# Side-chain swaps in a minibinder against Wolinella succinogenes dUTPase

The target is deoxyuridine 5'-triphosphate nucleotidohydrolase (dUTPase) from Wolinella succinogenes, an enzyme that hydrolyzes dUTP.

Target sequence: MSELKKMKIRLLKLHPNAVIPAYQSAGAAGFDLCCVESLEIPPLGRALVSTGLALALEEGYELQIRPRSGLALKHGITVLNTPGTVDSDYRGEIKVILINLGAESFSIQAGDRIAQGVVSRLSIAELCEVESLDETARGAGGFGSTGKS

The starting minibinder has 92 residues: GGFSFSKNISKKEFVSKFKRLAGDEDKKLAEKIAKAMYKAHDKNKGSKSLVKLIAAIYKAAAKVFEENGINDRLAIALMRFLLAILQALQAQ

Computed backbone of the complex, before any changes:
Amino acid sequence: MSELKKMKIRLLKLHPNAVIPAYQSAGAAGFDLCCVESLEIPPLGRALVSTGLALALEEGYELQIRPRSGLALKHGITVLNTPGTVDSDYRGEIKVILINLGAESFSIQAGDRIAQGVVSRLSIAELCEVESLDETARGAGGFGSTGKS
Amino acid sequence: GGFSFSKNISKKEFVSKFKRLAGDEDKKLAEKIAKAMYKAHDKNKGSKSLVKLIAAIYKAAAKVFEENGINDRLAIALMRFLLAILQALQAQ
């Protein structure tokens, strides 16, 4: 049987309404995160939304919290601090900060898919101070917005 | 580094800021979206309501997507752009 190698991640349900995440397709980069509560998010409102889940990631990995593009386009809903990082030593409940950039209140029902989680391997850097850097064809001229070179 | 935004931003600078977030993704559609958003911004920049301003800009962009087809990467760039505008204006 040929399968993609899967990492086992220990999961704790903290709420009876918590939904064990699933990938929506074999090629999906992330699994769905579902909320455990019903609430309404007014225009320009933000909400810290509970998933009822805690995960034990292996050292060297993070969980990124990413928006669902369908919610973004159709309803103006995005994750406020995307990609959000959940560190491997965090054992608390995974929560998602949603913001409504649309003109209408958005209703969430318990069990709704509100975000996606992506497990990603980290590269840990050792930063070595130097007195100069070699030149490149790009040099210091990145794509050009302040603070994004 | 931060995203800067002035209510009196020129059309050229507004369009340029969105296109930088959009990158190389569908440049014709990105420009159409940026121009529609600027028109809504310019019309509503005197509003005392941030809800009205942000929603008008969002709606202008959403209409362009409806008329020209959906591009997921541009939709995400749109949301990042709107959030940056909101955050910059709230800091004022």
């Amino acid at each position: 049987m040929s399968e993609l190698k899967k990492m086992k991640i220990r999961l704790l349900k903290l709420h009876p309404n918590a939904v064990i995440p699933a990938y929506q397709s074999a090629g999906a980069a992330g699994f769905d995160l579902c909320c455990v509560e019903s609430l309404e998010i007014p225009p320009l409102g933000r909400a810290l939304v509970s998933t009822g889940l805690a995960l034990a990631l292996e050292e060297g990995y993070e969980l990124q919290i990413r928006p669902r593009s369908g919610l973004a386009l159709k309803h103006g809903i995005t994750v406020l601090n995307t990609p959000g990082t959940v560190d491997s030593d965090y054992r608390g409940e995974i929560k998602v900060i949603l913001i409504n950039l649309g003109a209408e209140s958005f209703s969430i029902q318990a069990g709704d898919r509100i975000a996606q989680g992506v497990v990603s391997r980290l590269s840990i850097a050792e930063l070595c101070e130097v007195e100069s850097l070699d030149e490149t064809a790009r040099g210091a001229g990145g794509f050009g917005s302040t603070g994004k070179s | 580094g931060g995203f800067s935004f002035s209510k009196n931003i020129s059309k050229k600078e507004f369009v340029s800021k969105f296109k930088r977030l959009a990158g190389d993704e569908d440049k014709k559609l990105a420009e159409k979206i940026a121009k529609a958003m600027y028109k809504a911004h310019d019309k509503n920049k005197g509003s005392k309501s941030l809800v009205k301003l942000i929603a008008a800009i969002y709606k202008a962009a959403a209409k362009v997507f409806e008329e020209n087809g959906i591009n997921d990467r541009l939709a995400i760039a749109l949301m990042r752009f709107l959030l940056a505008i909101l955050q910059a204006l709230q800091a004022q």

The site on the target spans a helix bearing Ser69, Ala72 and Leu73, strand residues including Leu44, Arg46, Arg66 and Thr78, and neighboring loops. The binder faces it mainly with helices 3 and 4. All structures and binding outcomes here are computed, not measured.

## 1. Ile76Glu

Binder Ile76, in helix 4, rests against target Ser69. True or false: the Ile76Glu candidate is predicted to outperform the starting design in binding.

True. Glu76 forms a salt bridge with target Arg66 and touches Pro67, while binder Tyr58 gains contacts along target Leu73 to His75. Pairing opposite charges probably suits this polar spot better than a hydrocarbon does. The swap is carried forward.

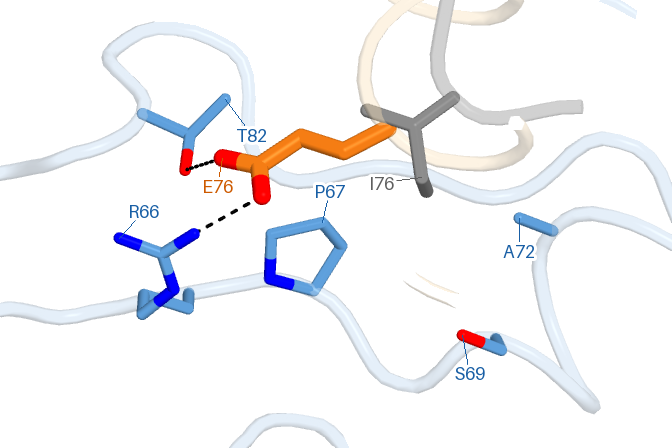
Ile76Glu, with the old side chain gray, the new one orange, and target residues including Arg66, Pro67 and Ser69 blue. Here and below, any dashes link polar atoms that lie close in one sampled model; the discussion ignores those that don't recur across predictions.

## 2. Tyr58His

Binder Tyr58, in helix 3, hydrogen-bonds to the target backbone from Leu73 to Gly76 and touches Leu73, Gly76 and Gly102. With Tyr58His, would the modelled complex be more or less stable?

Far more stable. His58 keeps the contact with target Gly76 and hydrogen-bonds to the backbone of Ala72. Despite touching less, the smaller ring may place its polar group more comfortably. This candidate becomes the best design so far.

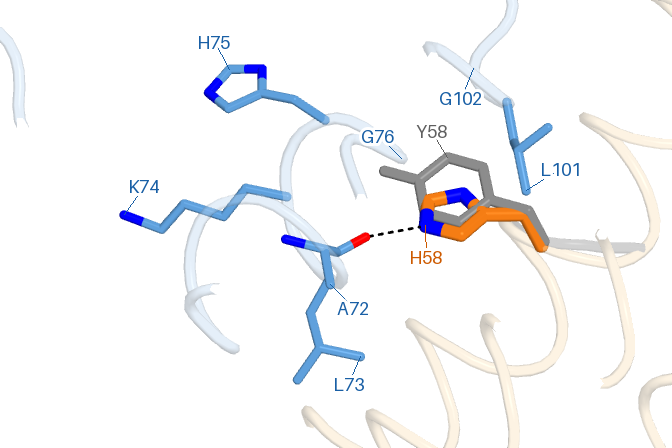
Tyr58His beside target Ala72, Leu73, Gly76 and Gly102.

## 3. Phe65Glu

Binder Phe65, in helix 3, lies against target Leu73. Does Phe65Glu hold more or less predicted affinity than the best design so far?

Less, so Phe65 stays. Glu65 still reaches target Leu73, but a carboxylate is probably a poorer partner for leucine than an aromatic ring is.

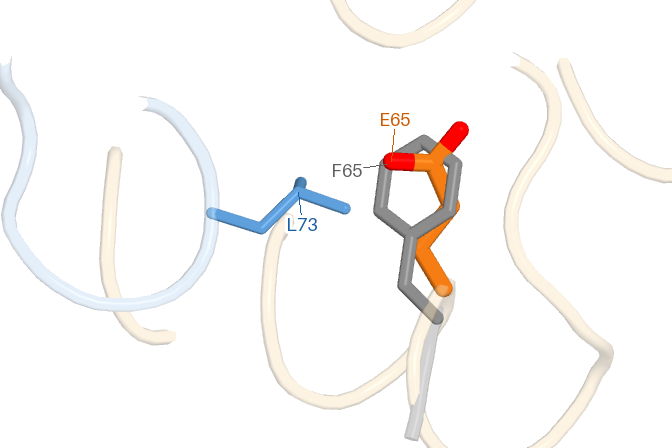
Phe65Glu beside target Leu73.

## 4. His58Asn

Binder His58 bonds to the backbone of target Ala72 and touches Gly76. What is the net effect of His58Asn on computed binding?

A large net loss. Asn58 only grazes target Ala72, Leu73 and Gly76, apparently too short to keep the hydrogen bond. Binder Met79 also loses target Gly76 and Leu101, and new contacts from binder Val51 and Ala62 do not compensate.

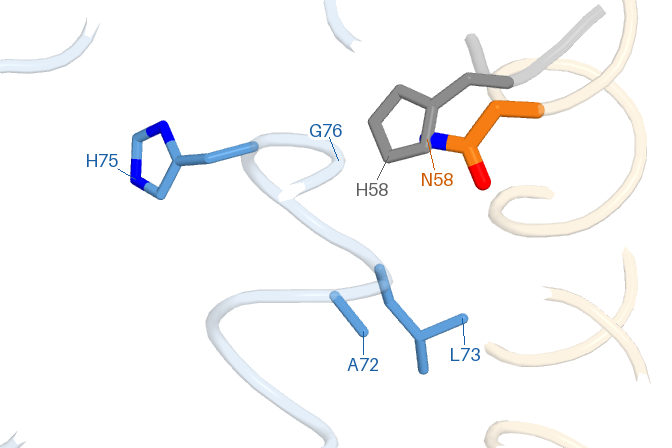
His58Asn with target Ala72, Leu73, His75 and Gly76.

## 5. Leu83Lys

Binder Leu83, in helix 4, sits among target Thr78, Leu80, Ile99 and Leu101. Is Leu83Lys good or bad news for predicted binding?

Bad news. Lys83 keeps target Thr78 and Leu80 and hydrogen-bonds to the backbone of Val79 and Leu80, but loses Ile99 and Leu101. Those bonds may not repay the cost of putting a charge in a mostly nonpolar patch.

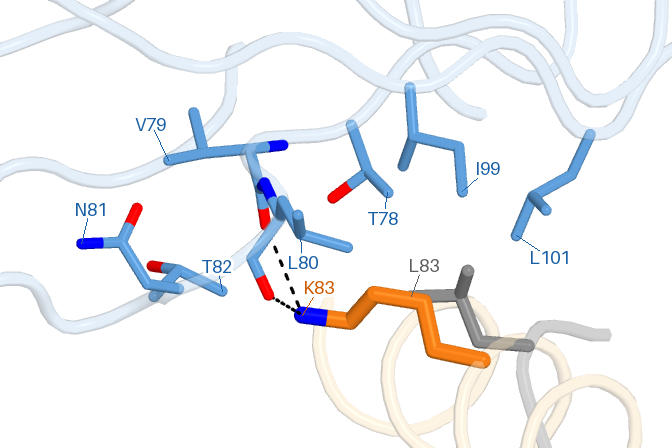
Leu83Lys with target Thr78, Val79, Leu80, Ile99 and Leu101.

## 6. Met79Tyr

Binder Met79, in helix 4, contacts target Ala72, Gly76, Thr78 and Leu101. Does Met79Tyr improve or compromise modelled recognition of the target?

It severely compromises it. Tyr79 keeps target Ala72 and Thr78 but trades Gly76 and Leu101 for Pro67, which binder Glu76 stops touching. A rigid ring probably cannot follow the surface as methionine does.

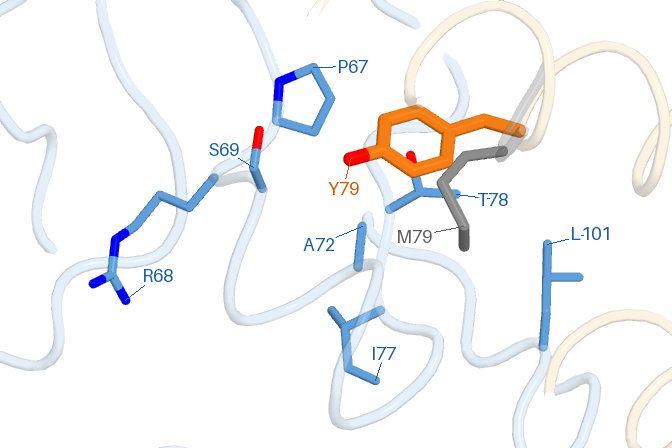
Met79Tyr with target Pro67, Ala72, Thr78 and Leu101.

## 7. His58Thr

The best design so far still has His58, bonded to the backbone of target Ala72. True or false: His58Thr is expected to bind better.

False: it is expected to bind far worse. Thr58 loses the bond and only skims target Gly76 and Leu101, while binder Glu76 loses target Pro67. Like asparagine, threonine seems to offer polarity without enough reach.

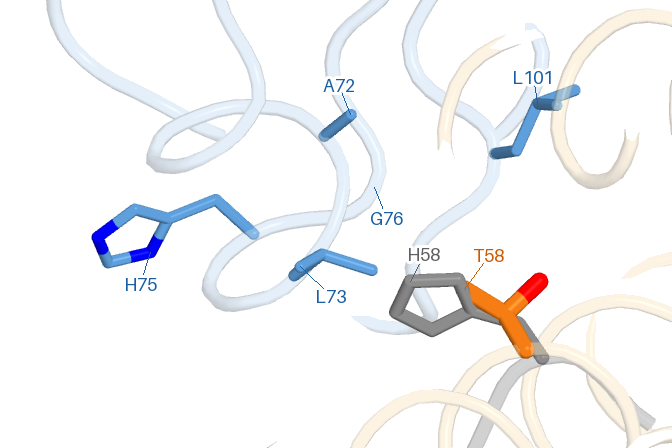
His58Thr with target Ala72, Gly76 and Leu101.

## 8. Asp72Glu

Binder Asp72, in helix 4, hydrogen-bonds to target Ser69. If Asp72Glu went into the binder, would the predicted complex be more or less stable?

About equally stable, so Asp72 stays. Glu72 makes the same hydrogen bond, suggesting that the extra length is accommodated but adds nothing.

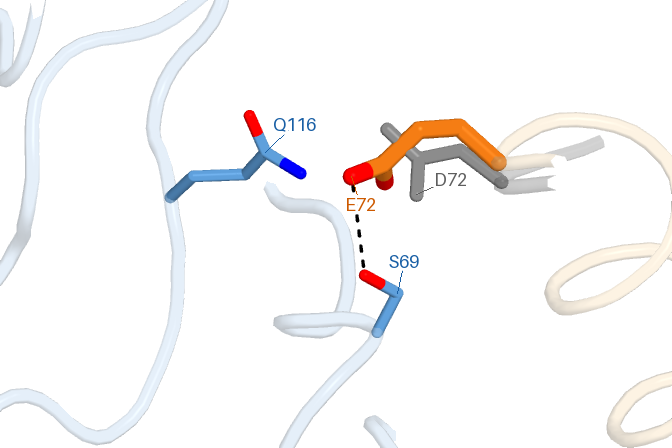
Asp72Glu with target Ser69 and Gln116.

## 9. Ala55Ser

Binder Ala55, in helix 3, meets Ala103 in a target loop. How does the computed affinity of Ala55Ser compare with that of the best design so far?

It is about the same, and Ala55 stays. Ser55 touches target Gly102 and Ala103. Its hydroxyl appears small enough to fit, but finds no hydrogen bond with the target.

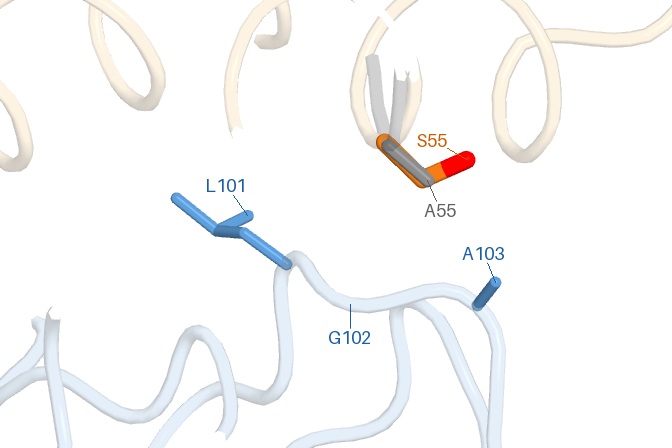
Ala55Ser beside target Leu101, Gly102 and Ala103.

## 10. Ala62Phe

Binder Ala62, in helix 3, only brushes target Leu73. What net effect does Ala62Phe have on predicted binding?

A net loss. Phe62 lies against target Leu73 and Lys74, so lost contact does not explain the result. The ring may crowd the approach between the helices.

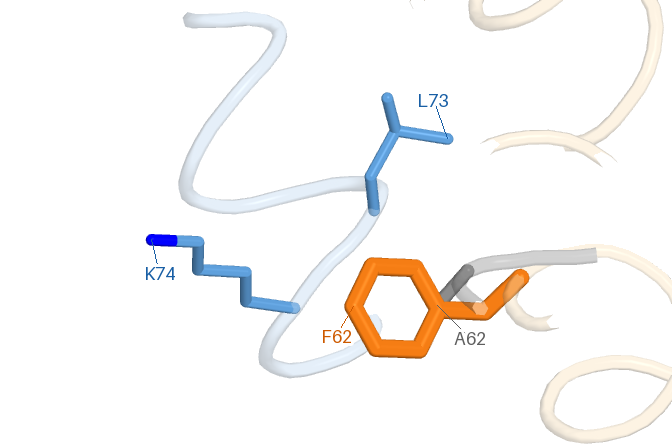
Ala62Phe beside target Leu73 and Lys74.

## 11. Met79Val

Binder Met79 spans target Ala72, Gly76, Thr78 and Leu101. Is Met79Val good or bad news for modelled binding?

Very bad news. Val79 retains only target Ala72 and Thr78. The short, branched side chain probably leaves empty some of the space that methionine fills.

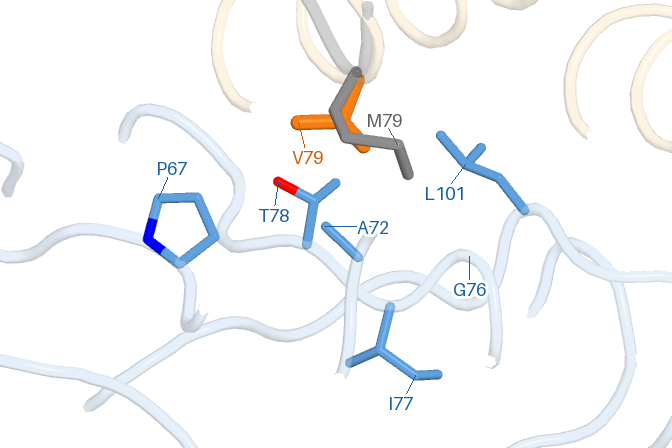
Met79Val with target Ala72, Gly76, Thr78 and Leu101.

## 12. Ala62Leu

Binder Ala62 makes only glancing contact with target Leu73. Does Ala62Leu help or compromise predicted recognition?

It greatly compromises it. Leu62 settles against target Leu73, while binder Leu82 loses target Leu101. Added bulk here may shift the binder, although size alone cannot explain why leucine fares worse than phenylalanine.

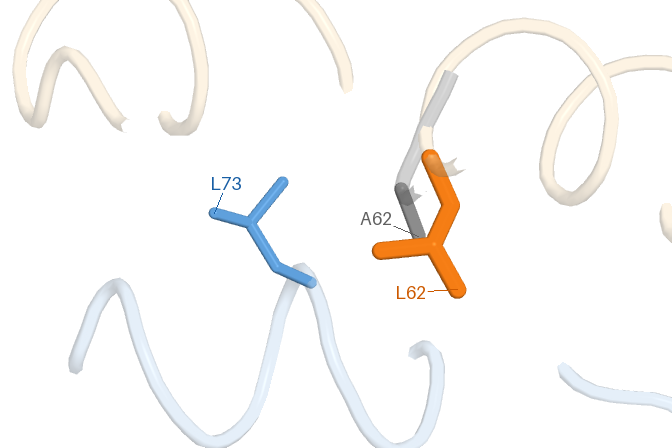
Ala62Leu beside target Leu73.

## 13. Leu86Arg

Binder Leu86, in helix 4, leans on target Leu44. True or false: Leu86Arg would outperform the best design so far in computed binding.

False: it falls far behind. Arg86 still touches target Leu44 and adds a hydrogen bond to its backbone, but lies close to target Arg46. Repulsion between the positive charges likely outweighs the new bond.

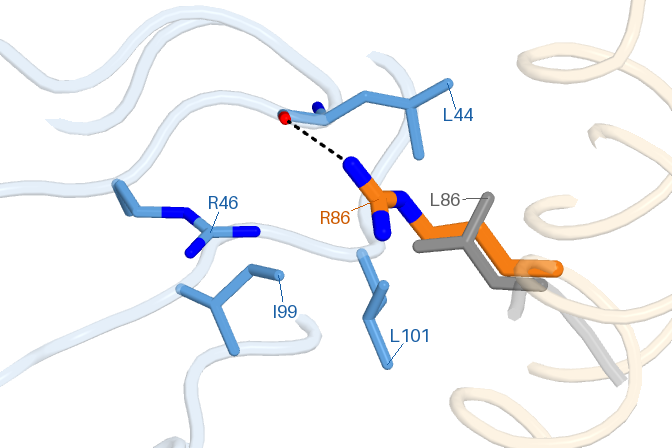
Leu86Arg with target Leu44, Arg46, Ile99 and Leu101.

## 14. Asp72Ser

Binder Asp72 has target Ser69 as its hydrogen-bond partner. Would Asp72Ser make the modelled complex more or less stable?

Neither: stability is about the same, and Asp72 is kept. Ser72 loses the bond and scarcely reaches target Ser69, which suggests that this bond contributes little.

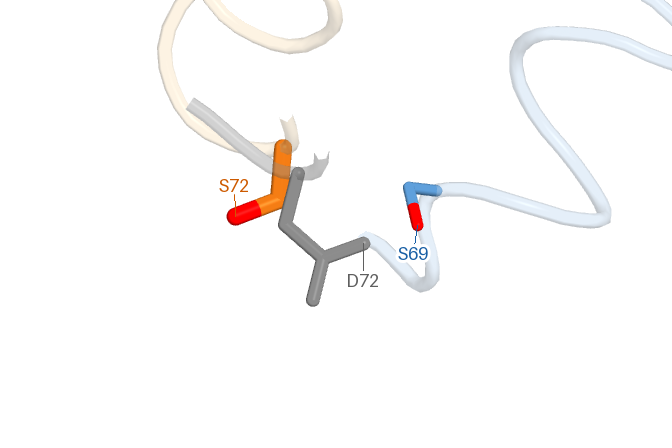
Asp72Ser beside target Ser69.

## 15. Ala55Trp

The methyl group of binder Ala55 faces target Ala103. Does Ala55Trp hold more or less predicted affinity than the best design so far?

Less. Trp55 touches target Gly102 and Ala103, and binder Val51 gains target Ala103. However, binder His58 trades target Gly76 for Leu73, and binder Leu82 loses target Leu101. The large ring seems to fit only by disturbing its neighbors.

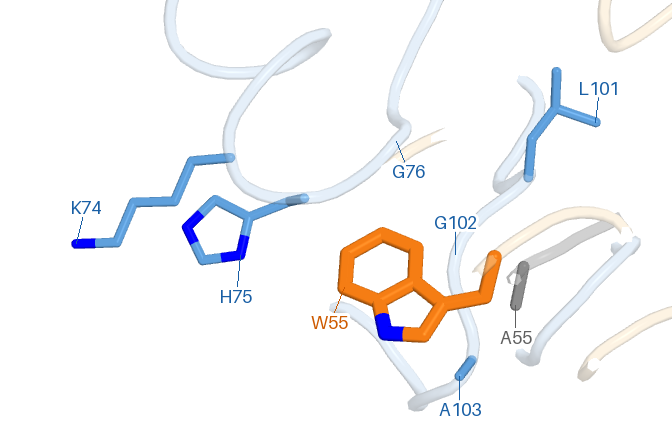
Ala55Trp with target Gly76, Leu101, Gly102 and Ala103.

## 16. Ala55Ile

Binder Ala55 remains in place against target Ala103. What is the net effect of Ala55Ile on expected binding?

A large net loss. Ile55 touches target Gly102 and Ala103, but binder Val51 and Leu82 lose target Pro43 and Leu101, respectively. Branching close to the backbone may be even harder to accommodate here than tryptophan's more distant bulk.

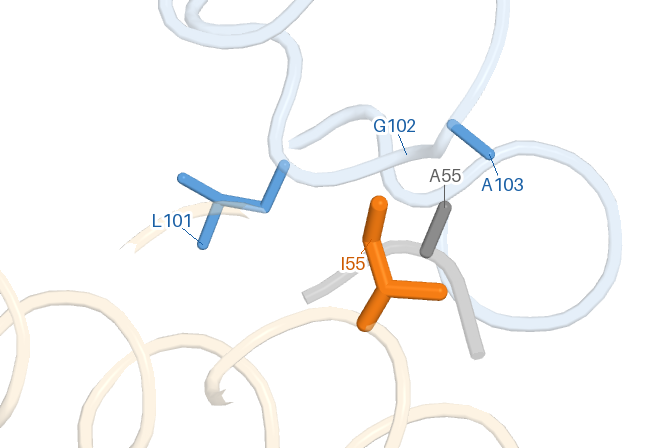
Ala55Ile beside target Leu101, Gly102 and Ala103.

## 17. Leu83Val

Binder Leu83 touches target Thr78, Leu80, Ile99 and Leu101. Is Leu83Val good or bad news for computed binding?

Good news, and the swap is carried forward. Val83 touches only target Leu80, while binder Glu76 gains contact with target Thr82. The contacts at position 83 do not explain the gain, but a smaller side chain that stays nonpolar may let helix 4 seat better.

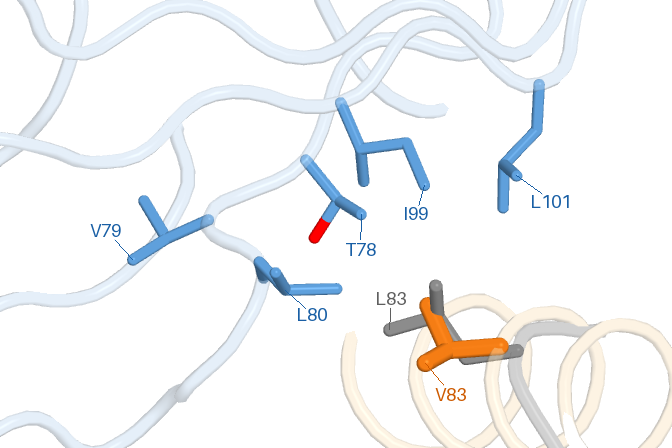
Leu83Val with target Thr78, Leu80, Ile99 and Leu101.

## 18. Met79Gln

Binder Met79 now rests on target Ala72, Gly76 and Thr78. Does Met79Gln improve or compromise predicted recognition?

It compromises it badly, so Met79 stays. Gln79 touches and hydrogen-bonds to target Thr78 but loses Ala72 and Gly76, and binder Glu76 loses target Pro67 and Thr82. Since glutamine roughly matches methionine in length, nonpolar character probably matters as well as shape.

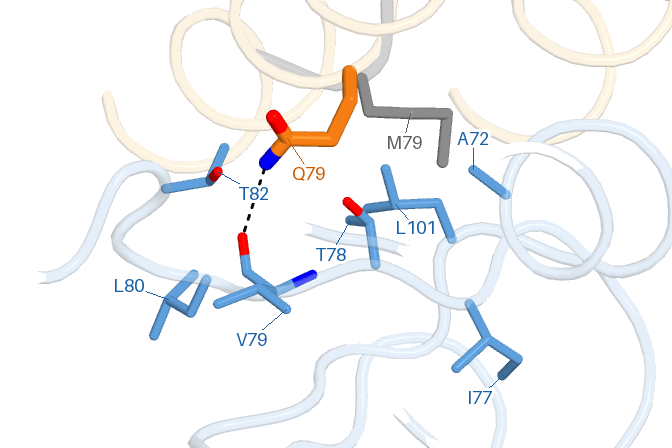
Met79Gln with target Ala72, Thr78 and Thr82.

## The final design

The best design overall combines Ile76Glu, Tyr58His and Leu83Val. It is predicted to bind far better than the start, and its interface is modelled with confidence.

Final sequence: GGFSFSKNISKKEFVSKFKRLAGDEDKKLAEKIAKAMYKAHDKNKGSKSLVKLIAAIHKAAAKVFEENGINDRLAEALMRFLVAILQALQAQ

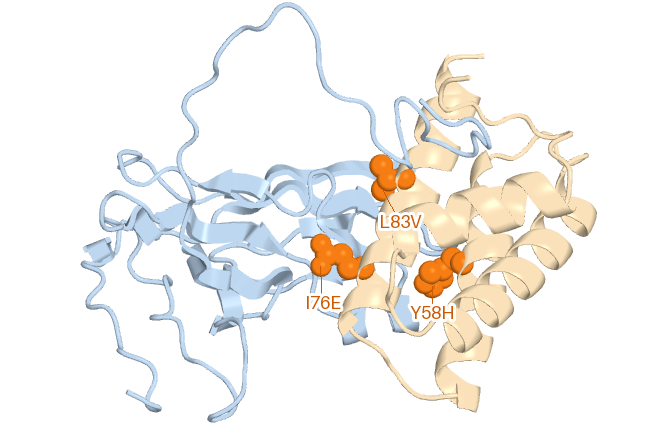
The final complex, with the target pale blue, the binder pale orange, and binder His58, Glu76 and Val83 as orange spheres.

## What this target wants from a binder

The predictions favor an interface built around binder positions 58, 76 and 79. Histidine at 58 reaches the backbone of target Ala72, and glutamate at 76 pairs with target Arg66 and hydrogen-bonds to Thr82. Flexible, nonpolar methionine at 79 lies across target Ala72, Gly76 and Thr78, and fares far better than tyrosine, valine or glutamine.

Around these, they favor nonpolar partners for the target's leucines: binder Phe65 for Leu73, binder Val83 for Leu80, and binder Leu86 for Leu44. Binder positions 55 and 62 do best small, with alanine or serine at 55 and alanine at 62. Position 72 accepts aspartate, glutamate or serine.

The predictions argue against short polar side chains at 58, bulk at 55 or 62, and charges at 65, 83 or 86, especially a positive charge near target Arg46.